The target was the Gfo/Idh/MocA-like oxidoreductase N-terminal domain-containing protein from Rotaria, or possibly one domain of it: MAEASKSRVDVLMIGTGEYTTGYVHDKASQSDKSKGVVALTLIDLRRRGKTDRLGMCGTNGKKFANIRKHMQQAIGDAYKDMDLTMDWWPGDDAVDAHAYIQALDTFKPGDACVIFTPDDTHFEIALEAIRRGIHVMITKPAVKTLAEHRQLYEEAKKKNVLVMIEGLYQIYLPNMRRIINDRILHFILF

The starting design was a minibinder of 65 residues: MTKLERMFEALKKALEKVKKAGPGEIVEVSLTYKDDNGKTITDSRIVNSPTAVNIFFFIIVILER

Predicted structure:
Amino acid sequence: MAEASKSRVDVLMIGTGEYTTGYVHDKASQSDKSKGVVALTLIDLRRRGKTDRLGMCGTNGKKFANIRKHMQQAIGDAYKDMDLTMDWWPGDDAVDAHAYIQALDTFKPGDACVIFTPDDTHFEIALEAIRRGIHVMITKPAVKTLAEHRQLYEEAKKKNVLVMIEGLYQIYLPNMRRIINDRILHFILF
Amino acid sequence: MTKLERMFEALKKALEKVKKAGPGEIVEVSLTYKDDNGKTITDSRIVNSPTAVNIFFFIIVILER
Repeated sequence: MAEASKSRVDVLMIGTGEYTTGYVHDKASQSDKSKGVVALTLIDLRRRGKTDRLGMCGTNGKKFANIRKHMQQAIGDAYKDMDLTMDWWPGDDAVDAHAYIQALDTFKPGDACVIFTPDDTHFEIALEAIRRGIHVMITKPAVKTLAEHRQLYEEAKKKNVLVMIEGLYQIYLPNMRRIINDRILHFILF
Repeated sequence: MTKLERMFEALKKALEKVKKAGPGEIVEVSLTYKDDNGKTITDSRIVNSPTAVNIFFFIIVILER
């Protein structure tokens, strides 16, 4: 239930790949991402009282049992008191490239999502989240065209949502400081 | 400086620490900044990449509006 002042953030993870879960096709990743990054971070933030409901959305639910097993080993068994509870889309017996629609429909304005999917899917997923009043963090490259960038910016402004592009802060921080004073919660940061 | 600007300075410090450590290194980072009443706020966690720092910051900004 929402409070008068927000104390925790509900977050939907969109993208179930190596960067999110540490899982590759048939076993744990052999790279520096073997524990995953996104899920570990958000689950740890839940333990710290910063996030609450977590969702995980991919396209092929048939992979999820193996992903959950990996996450138990990499996160649940490795760290004390890490609660791995989350909602998953699509169902474990389903394949659905648009499962993010169903997932987003269960979140509320003021909630958040993080998008770590193939580049060509970024625009449509981000736009659907923004239209629902859901804050977005998206991995680089954010979108493919200037027109798509402009559309996300204008929708974020209209819906009063934050769009954060992972990986661009260092390049643009000096110029973004003045914009951020009045607008960080509304716009794509450049 | 506003609270948000102070939070961005803390983010820059955290990102530099993680980048200095190198890929895959586990690093403790803290986002330390003063709120508008002058109270020092510190949020710390152990991270293994700049992406973890960015997610941490994203969540904190949403909470602080």

Let's begin with the site. The binder's second helix lay across a largely hydrophobic target surface that included Val9, Leu42, Leu45, Met137 and Met164. Its second strand ran beside a charged edge made by the target's Asp44, Arg48 and Lys50, and its first helix reached target Tyr169 and Leu173. Nothing here was measured: the structures were computed, and every binding outcome was inferred from them. Each step made one replacement in the best design so far, which I'll call the parent sequence.

The first step changed Ile46 to Leu, in the binder's second strand, where isoleucine had no lasting contact with the target. Built from the parent sequence, this variant was predicted to be the stronger binder, and it was carried forward. Leucine only grazed target Asp44 and Arg48, while the first helix lost both a salt bridge and a like-charge encounter with target Arg177. Those contacts offered no clear explanation for the gain.

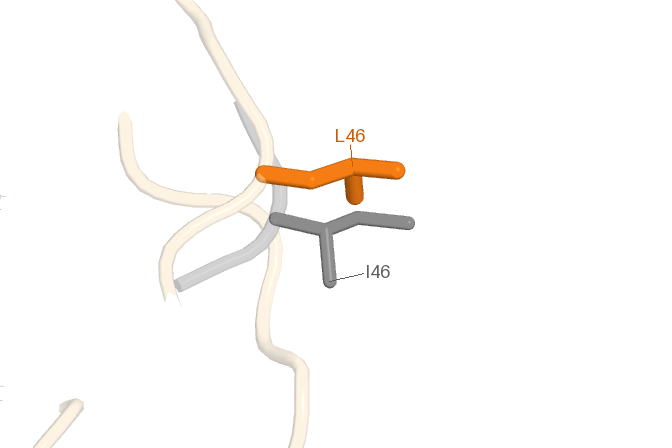
Ile46 to Leu is shown with the old side chain gray and the new one orange; target residues, blue in close-ups, were too distant to draw here. Dashes in these pictures mark polar contacts in a single prediction; only those that persist from model to model count as bonds in the text.

Next came Phe56 to Tyr, in the second helix, where the ring had rested against target Leu45. The binder bearing tyrosine was predicted to engage the target about as tightly as the parent sequence, which stayed in place. The new ring brushed target Thr41 and Leu45, and binder Ser49 and Ala52 lost their contacts. The added hydroxyl apparently bought nothing.

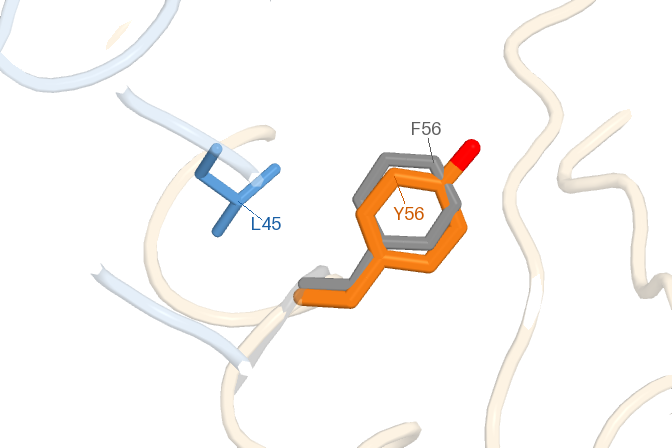
Phe56 to Tyr is shown with target Leu45.

Then Asn48 went to Pro, in the loop before the second helix, where asparagine had skimmed target Gly36, Val37 and Leu40. Were the binder to take on this replacement, the predicted result would be a loss of binding, so it was dropped. Proline kept only a faint touch on target Val37, and neighboring binder Ser49 let go of that residue, although contacts appeared elsewhere. Proline restricts the backbone, which may have suited this particular parent sequence poorly.

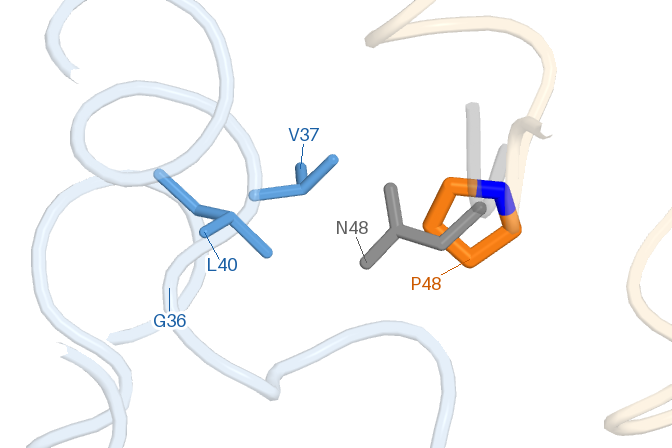
Asn48 to Pro is shown with target Gly36, Val37 and Leu40.

The fourth step took Ala52 to Leu, in the second helix, where alanine had sat against target Thr41. When binding was examined, the prediction was parity with the parent sequence, and alanine stayed. Leucine reached target Val37, but binder Ser49 and Thr51 both lost touch with it. The larger side chain seemed mostly to redistribute the packing.

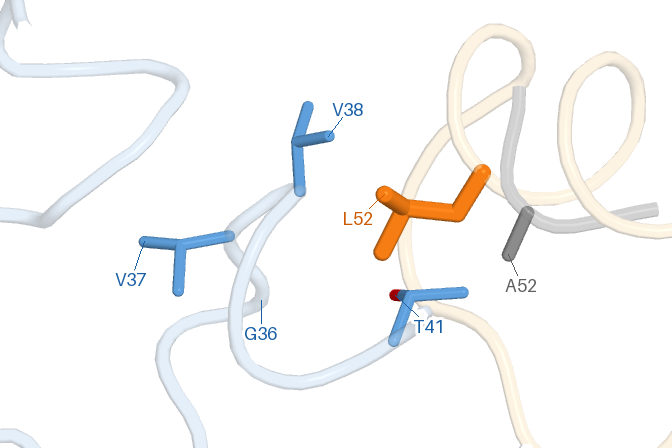
Ala52 to Leu is shown with target Gly36, Val37, Val38 and Thr41.

Back on the second strand, Asp43 went to Tyr. The aspartate had formed a salt bridge with target Lys50. Set against the parent sequence, the variant was modelled as the stronger binder, and it was kept alongside Leu46. Tyrosine lay against that same lysine, while binder Ile60 lost contact with it. Lysine has a long hydrocarbon stem, and covering it may have been worth more than a salt bridge competing with water.

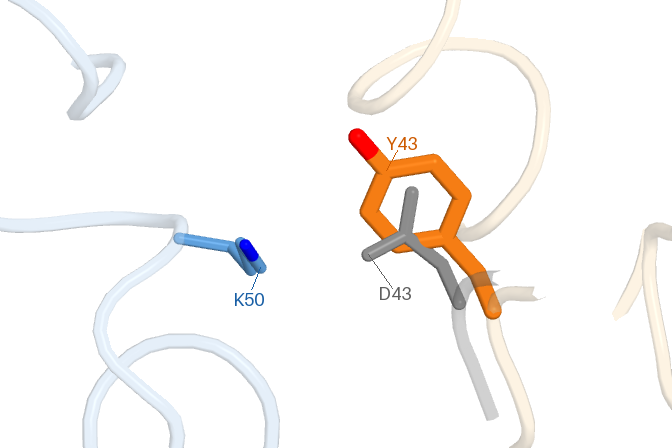
Asp43 to Tyr is shown with target Lys50.

Two positions along, Arg45 went to Thr. The arginine had made a salt bridge with target Asp44 while sitting near the like charge of target Arg48. The binder bearing threonine was predicted to engage the target far more tightly, and it became the parent sequence. Threonine hydrogen-bonded to target Asp44 and nestled against target Leu45. Notice what happened around it: binder Leu46 gained a backbone hydrogen bond to target Thr41, binder Glu28 formed a salt bridge with target Arg48, and binder Ile26 met target Leu40. A small, neutral residue that favors strands probably relieved the repulsion and let this edge settle, outweighing a little lost packing on the second helix.

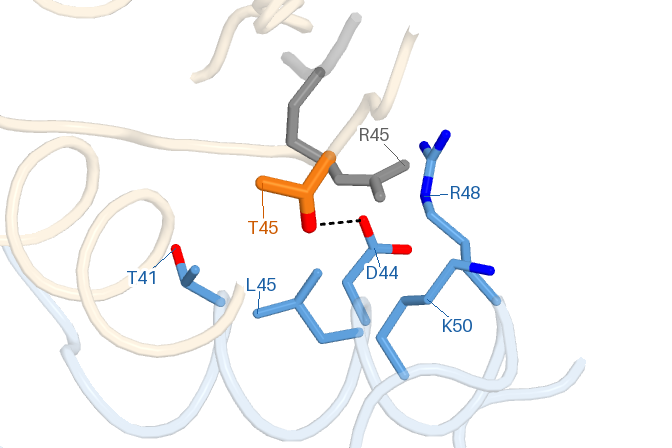
Arg45 to Thr is shown with target Thr41, Asp44, Leu45, Arg48 and Lys50.

The seventh step changed Phe58 to Met, in the second helix. The ring had occupied a broad target patch of Ala112, Val114, His135, Val136, Met137, Leu162 and Met164. Taking on methionine was expected to bring essentially no change in binding, and phenylalanine was retained. Methionine reached only target Met137 and Met164, and other contacts came and went across the interface. A flexible hydrophobic residue may have been enough, but the contacts did not explain why the smaller footprint cost so little.

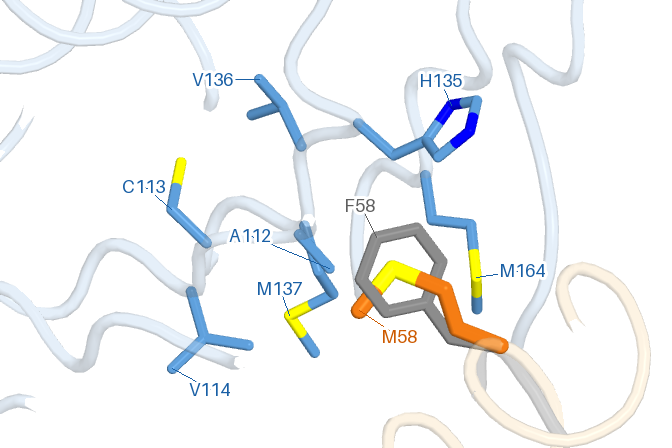
Phe58 to Met is shown with target Ala112, Cys113, Val114, His135, Val136, Met137 and Met164.

On the same helix, Phe56 went to Gln, replacing the ring that leaned on target Leu45. Here the computed result for binding was a loss relative to the parent sequence, and the variant was set aside. Glutamine hardly reached that leucine, and binder Ile55 came away from target Phe116. Since tyrosine had been tolerated, the position seemed to prefer an aromatic surface to a flexible polar amide.

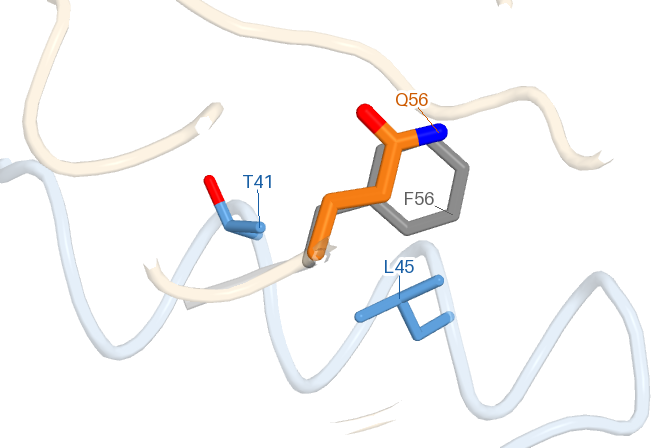
Phe56 to Gln is shown with target Thr41 and Leu45.

Next was Val47 to Phe, in the second strand, where valine had made only glancing contact with target Thr41. Built from the parent sequence, this variant was predicted to be by far the weaker binder, so valine stayed. The ring did find partners in target Leu40, Asp44 and Tyr79. But binder Thr45 lost both its hydrogen bond and its packing, and binder Ile26 lost target Leu40. The added bulk probably made its own contacts at the expense of a more valuable fit along the strand.

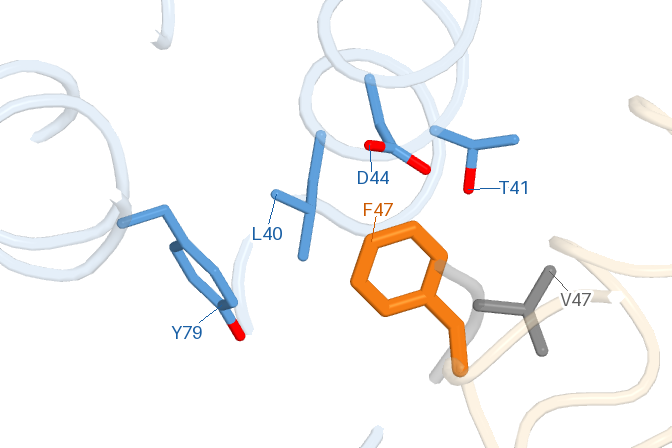
Val47 to Phe is shown with target Leu40, Thr41, Asp44 and Tyr79.

The tenth step took Leu63 to Phe, at the end of the second helix, where leucine had touched target Lys6, Ser7, Arg8, Val9 and Lys50. The binder bearing phenylalanine was modelled to hold the target about as tightly as the parent sequence, and leucine remained. The ring met the same partners, and binder Ile60 regained target Lys50. This spot apparently had room for either hydrophobic side chain.

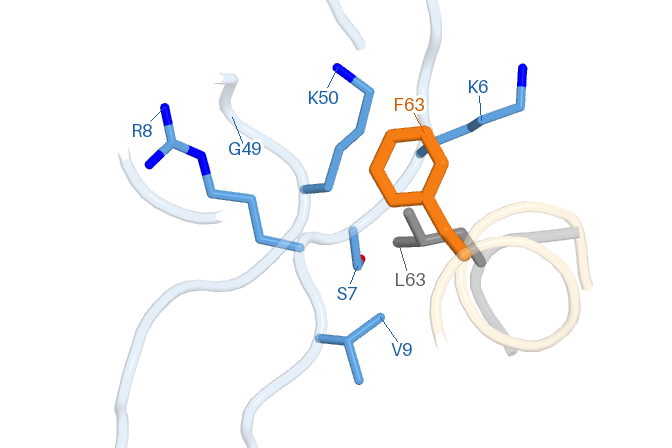
Leu63 to Phe is shown with target Lys6, Ser7, Arg8, Val9, Gly49 and Lys50.

Then Ser44 went to Tyr, in the second strand, where serine had made a backbone hydrogen bond to target Arg48. Were the binder to adopt tyrosine, the prediction was for no real change in binding, so the parent sequence stood. Tyrosine made only light contact with target Leu45 and Arg48, the backbone bond was no longer seen, and the second helix shed some packing. Why those losses were tolerated was not evident from the contacts.

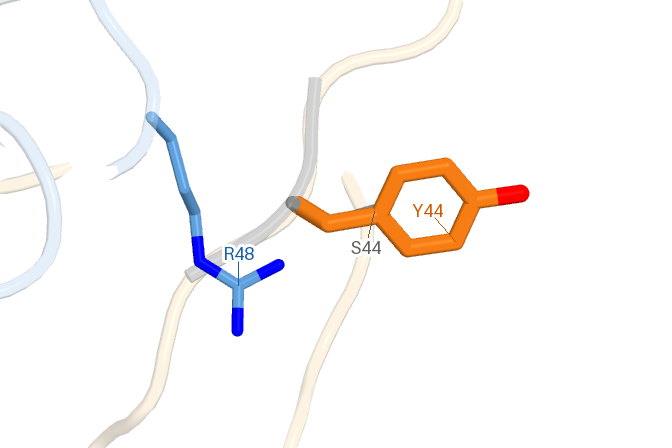
Ser44 to Tyr is shown with target Arg48.

Next door, Tyr43 went to Lys, replacing the ring that lay along target Lys50. Binding was examined again, and the computed result was parity with the parent sequence, which kept its tyrosine. The new lysine still rested against target Lys50, despite their like charges. Think back to the aspartate: tyrosine had beaten an opposite charge, and now a like charge matched tyrosine. That suggested that a side chain long enough to pack mattered more here than charge pairing.

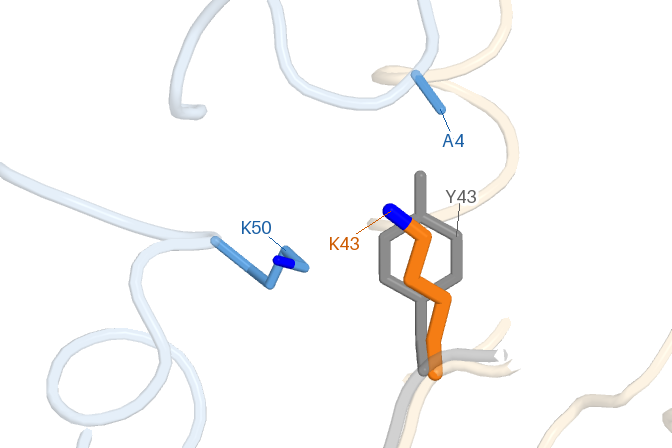
Tyr43 to Lys is shown with target Ala4 and Lys50.

Asn48 to Pro then came up again, this time in a parent sequence carrying Tyr43 and Thr45. The loop asparagine had been in slight contact with target Lys35, Gly36, Val37 and Leu40. Toward the target, the variant was predicted to be neither stronger nor weaker, and it was not adopted. Proline now sat against target Gly36 and Val37, while binder Asn54 lost target Met164. The altered strand may have positioned the loop to accommodate a proline that had earlier been costly.

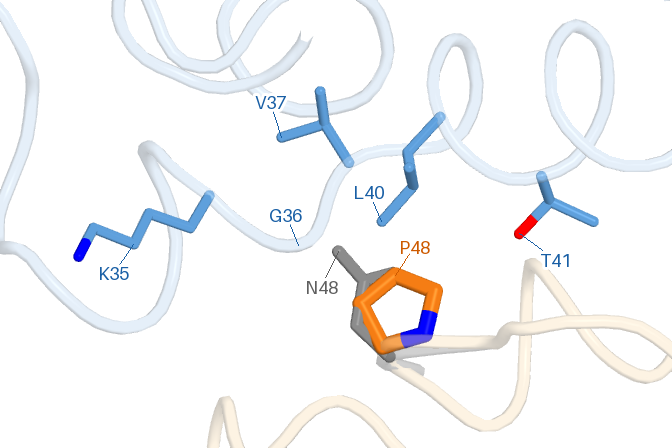
Asn48 to Pro is shown with target Lys35, Gly36, Val37, Leu40 and Thr41.

Another step changed Asn54 to Ser, in the second helix. Asparagine had touched target Met164 and Glu166, hydrogen-bonding to the latter. The binder bearing serine was expected to engage the target about as tightly as the parent sequence, so asparagine stayed. Serine instead contacted target Tyr169 and hydrogen-bonded to it. One polar partner seemed able to stand in for another.

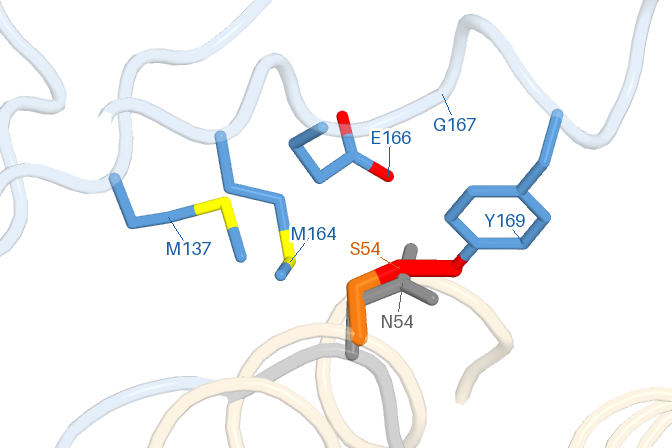
Asn54 to Ser is shown with target Met137, Met164, Glu166, Gly167 and Tyr169.

On the second strand, Thr45 went to Tyr. Threonine had hydrogen-bonded to target Asp44 and lain against target Leu45. Were the binder to take on tyrosine, the modelled result would be a loss of binding, and threonine was kept. Tyrosine preserved both interactions, reached target Arg48 and hydrogen-bonded to the backbone of target Thr41. Yet the contacts that had arrived with threonine, at binder Ile26, Glu28 and Leu46, disappeared. Like arginine before it, tyrosine was probably too large to let its neighbors close in.

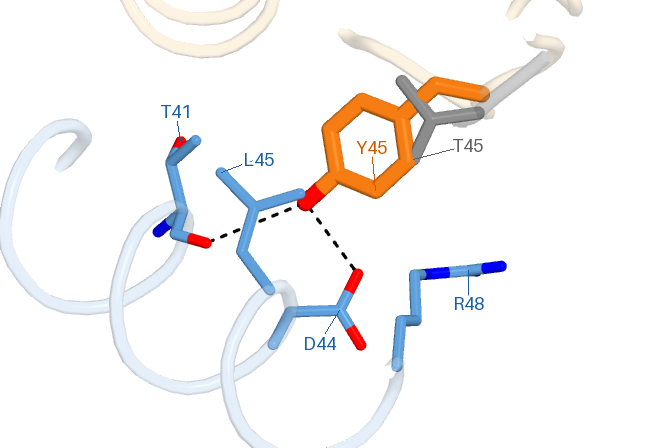
Thr45 to Tyr is shown, the old binder laid onto the new pose, with target Thr41, Asp44, Leu45 and Arg48.

The best design overall therefore carried Asp43 to Tyr, Arg45 to Thr and Ile46 to Leu, all in the second strand. It was predicted to bind far better than the starting design, and its interface was modelled with confidence.

Its sequence was: MTKLERMFEALKKALEKVKKAGPGEIVEVSLTYKDDNGKTITYSTLVNSPTAVNIFFFIIVILER

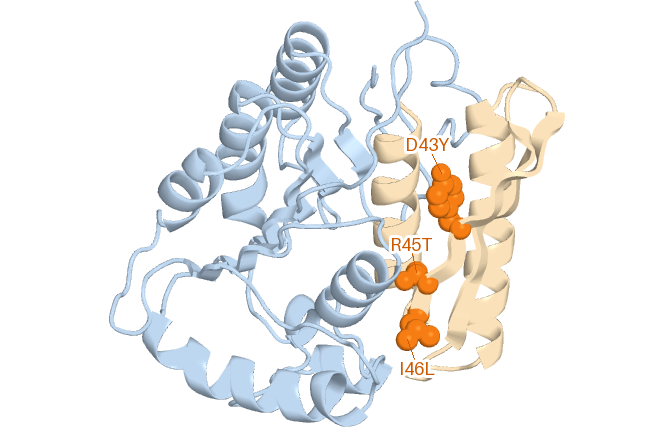
The whole final complex is shown with the target pale blue, the binder pale orange and the side chains that differ from the start as orange spheres.

So what did this target want? The favored models placed a hydrophobic helix on its nonpolar surface, through binder Ile55, Phe56, Phe58, Ile59, Ile62 and Leu63, with Thr51 and Asn54 hydrogen-bonding to target Glu166 and binder Leu4 and Phe8 adding support from the first helix. The predictions preferred an aromatic residue to glutamine at binder position 56. They tolerated leucine at 52, serine at 54, methionine at 58 and phenylalanine at 63 without rewarding any of them.

Along the binder's strand, the predictions favored a side chain at 43 long enough to lie against target Lys50, leucine at 46 and, above all, a small, neutral, hydrogen-bonding threonine at 45. They argued against bulk at 45 or 47, and proline at 48 was at best neutral. What they seemed to favor most was a strand that fitted closely enough to make backbone hydrogen bonds and to bring binder Ile26 and Glu28 onto the target.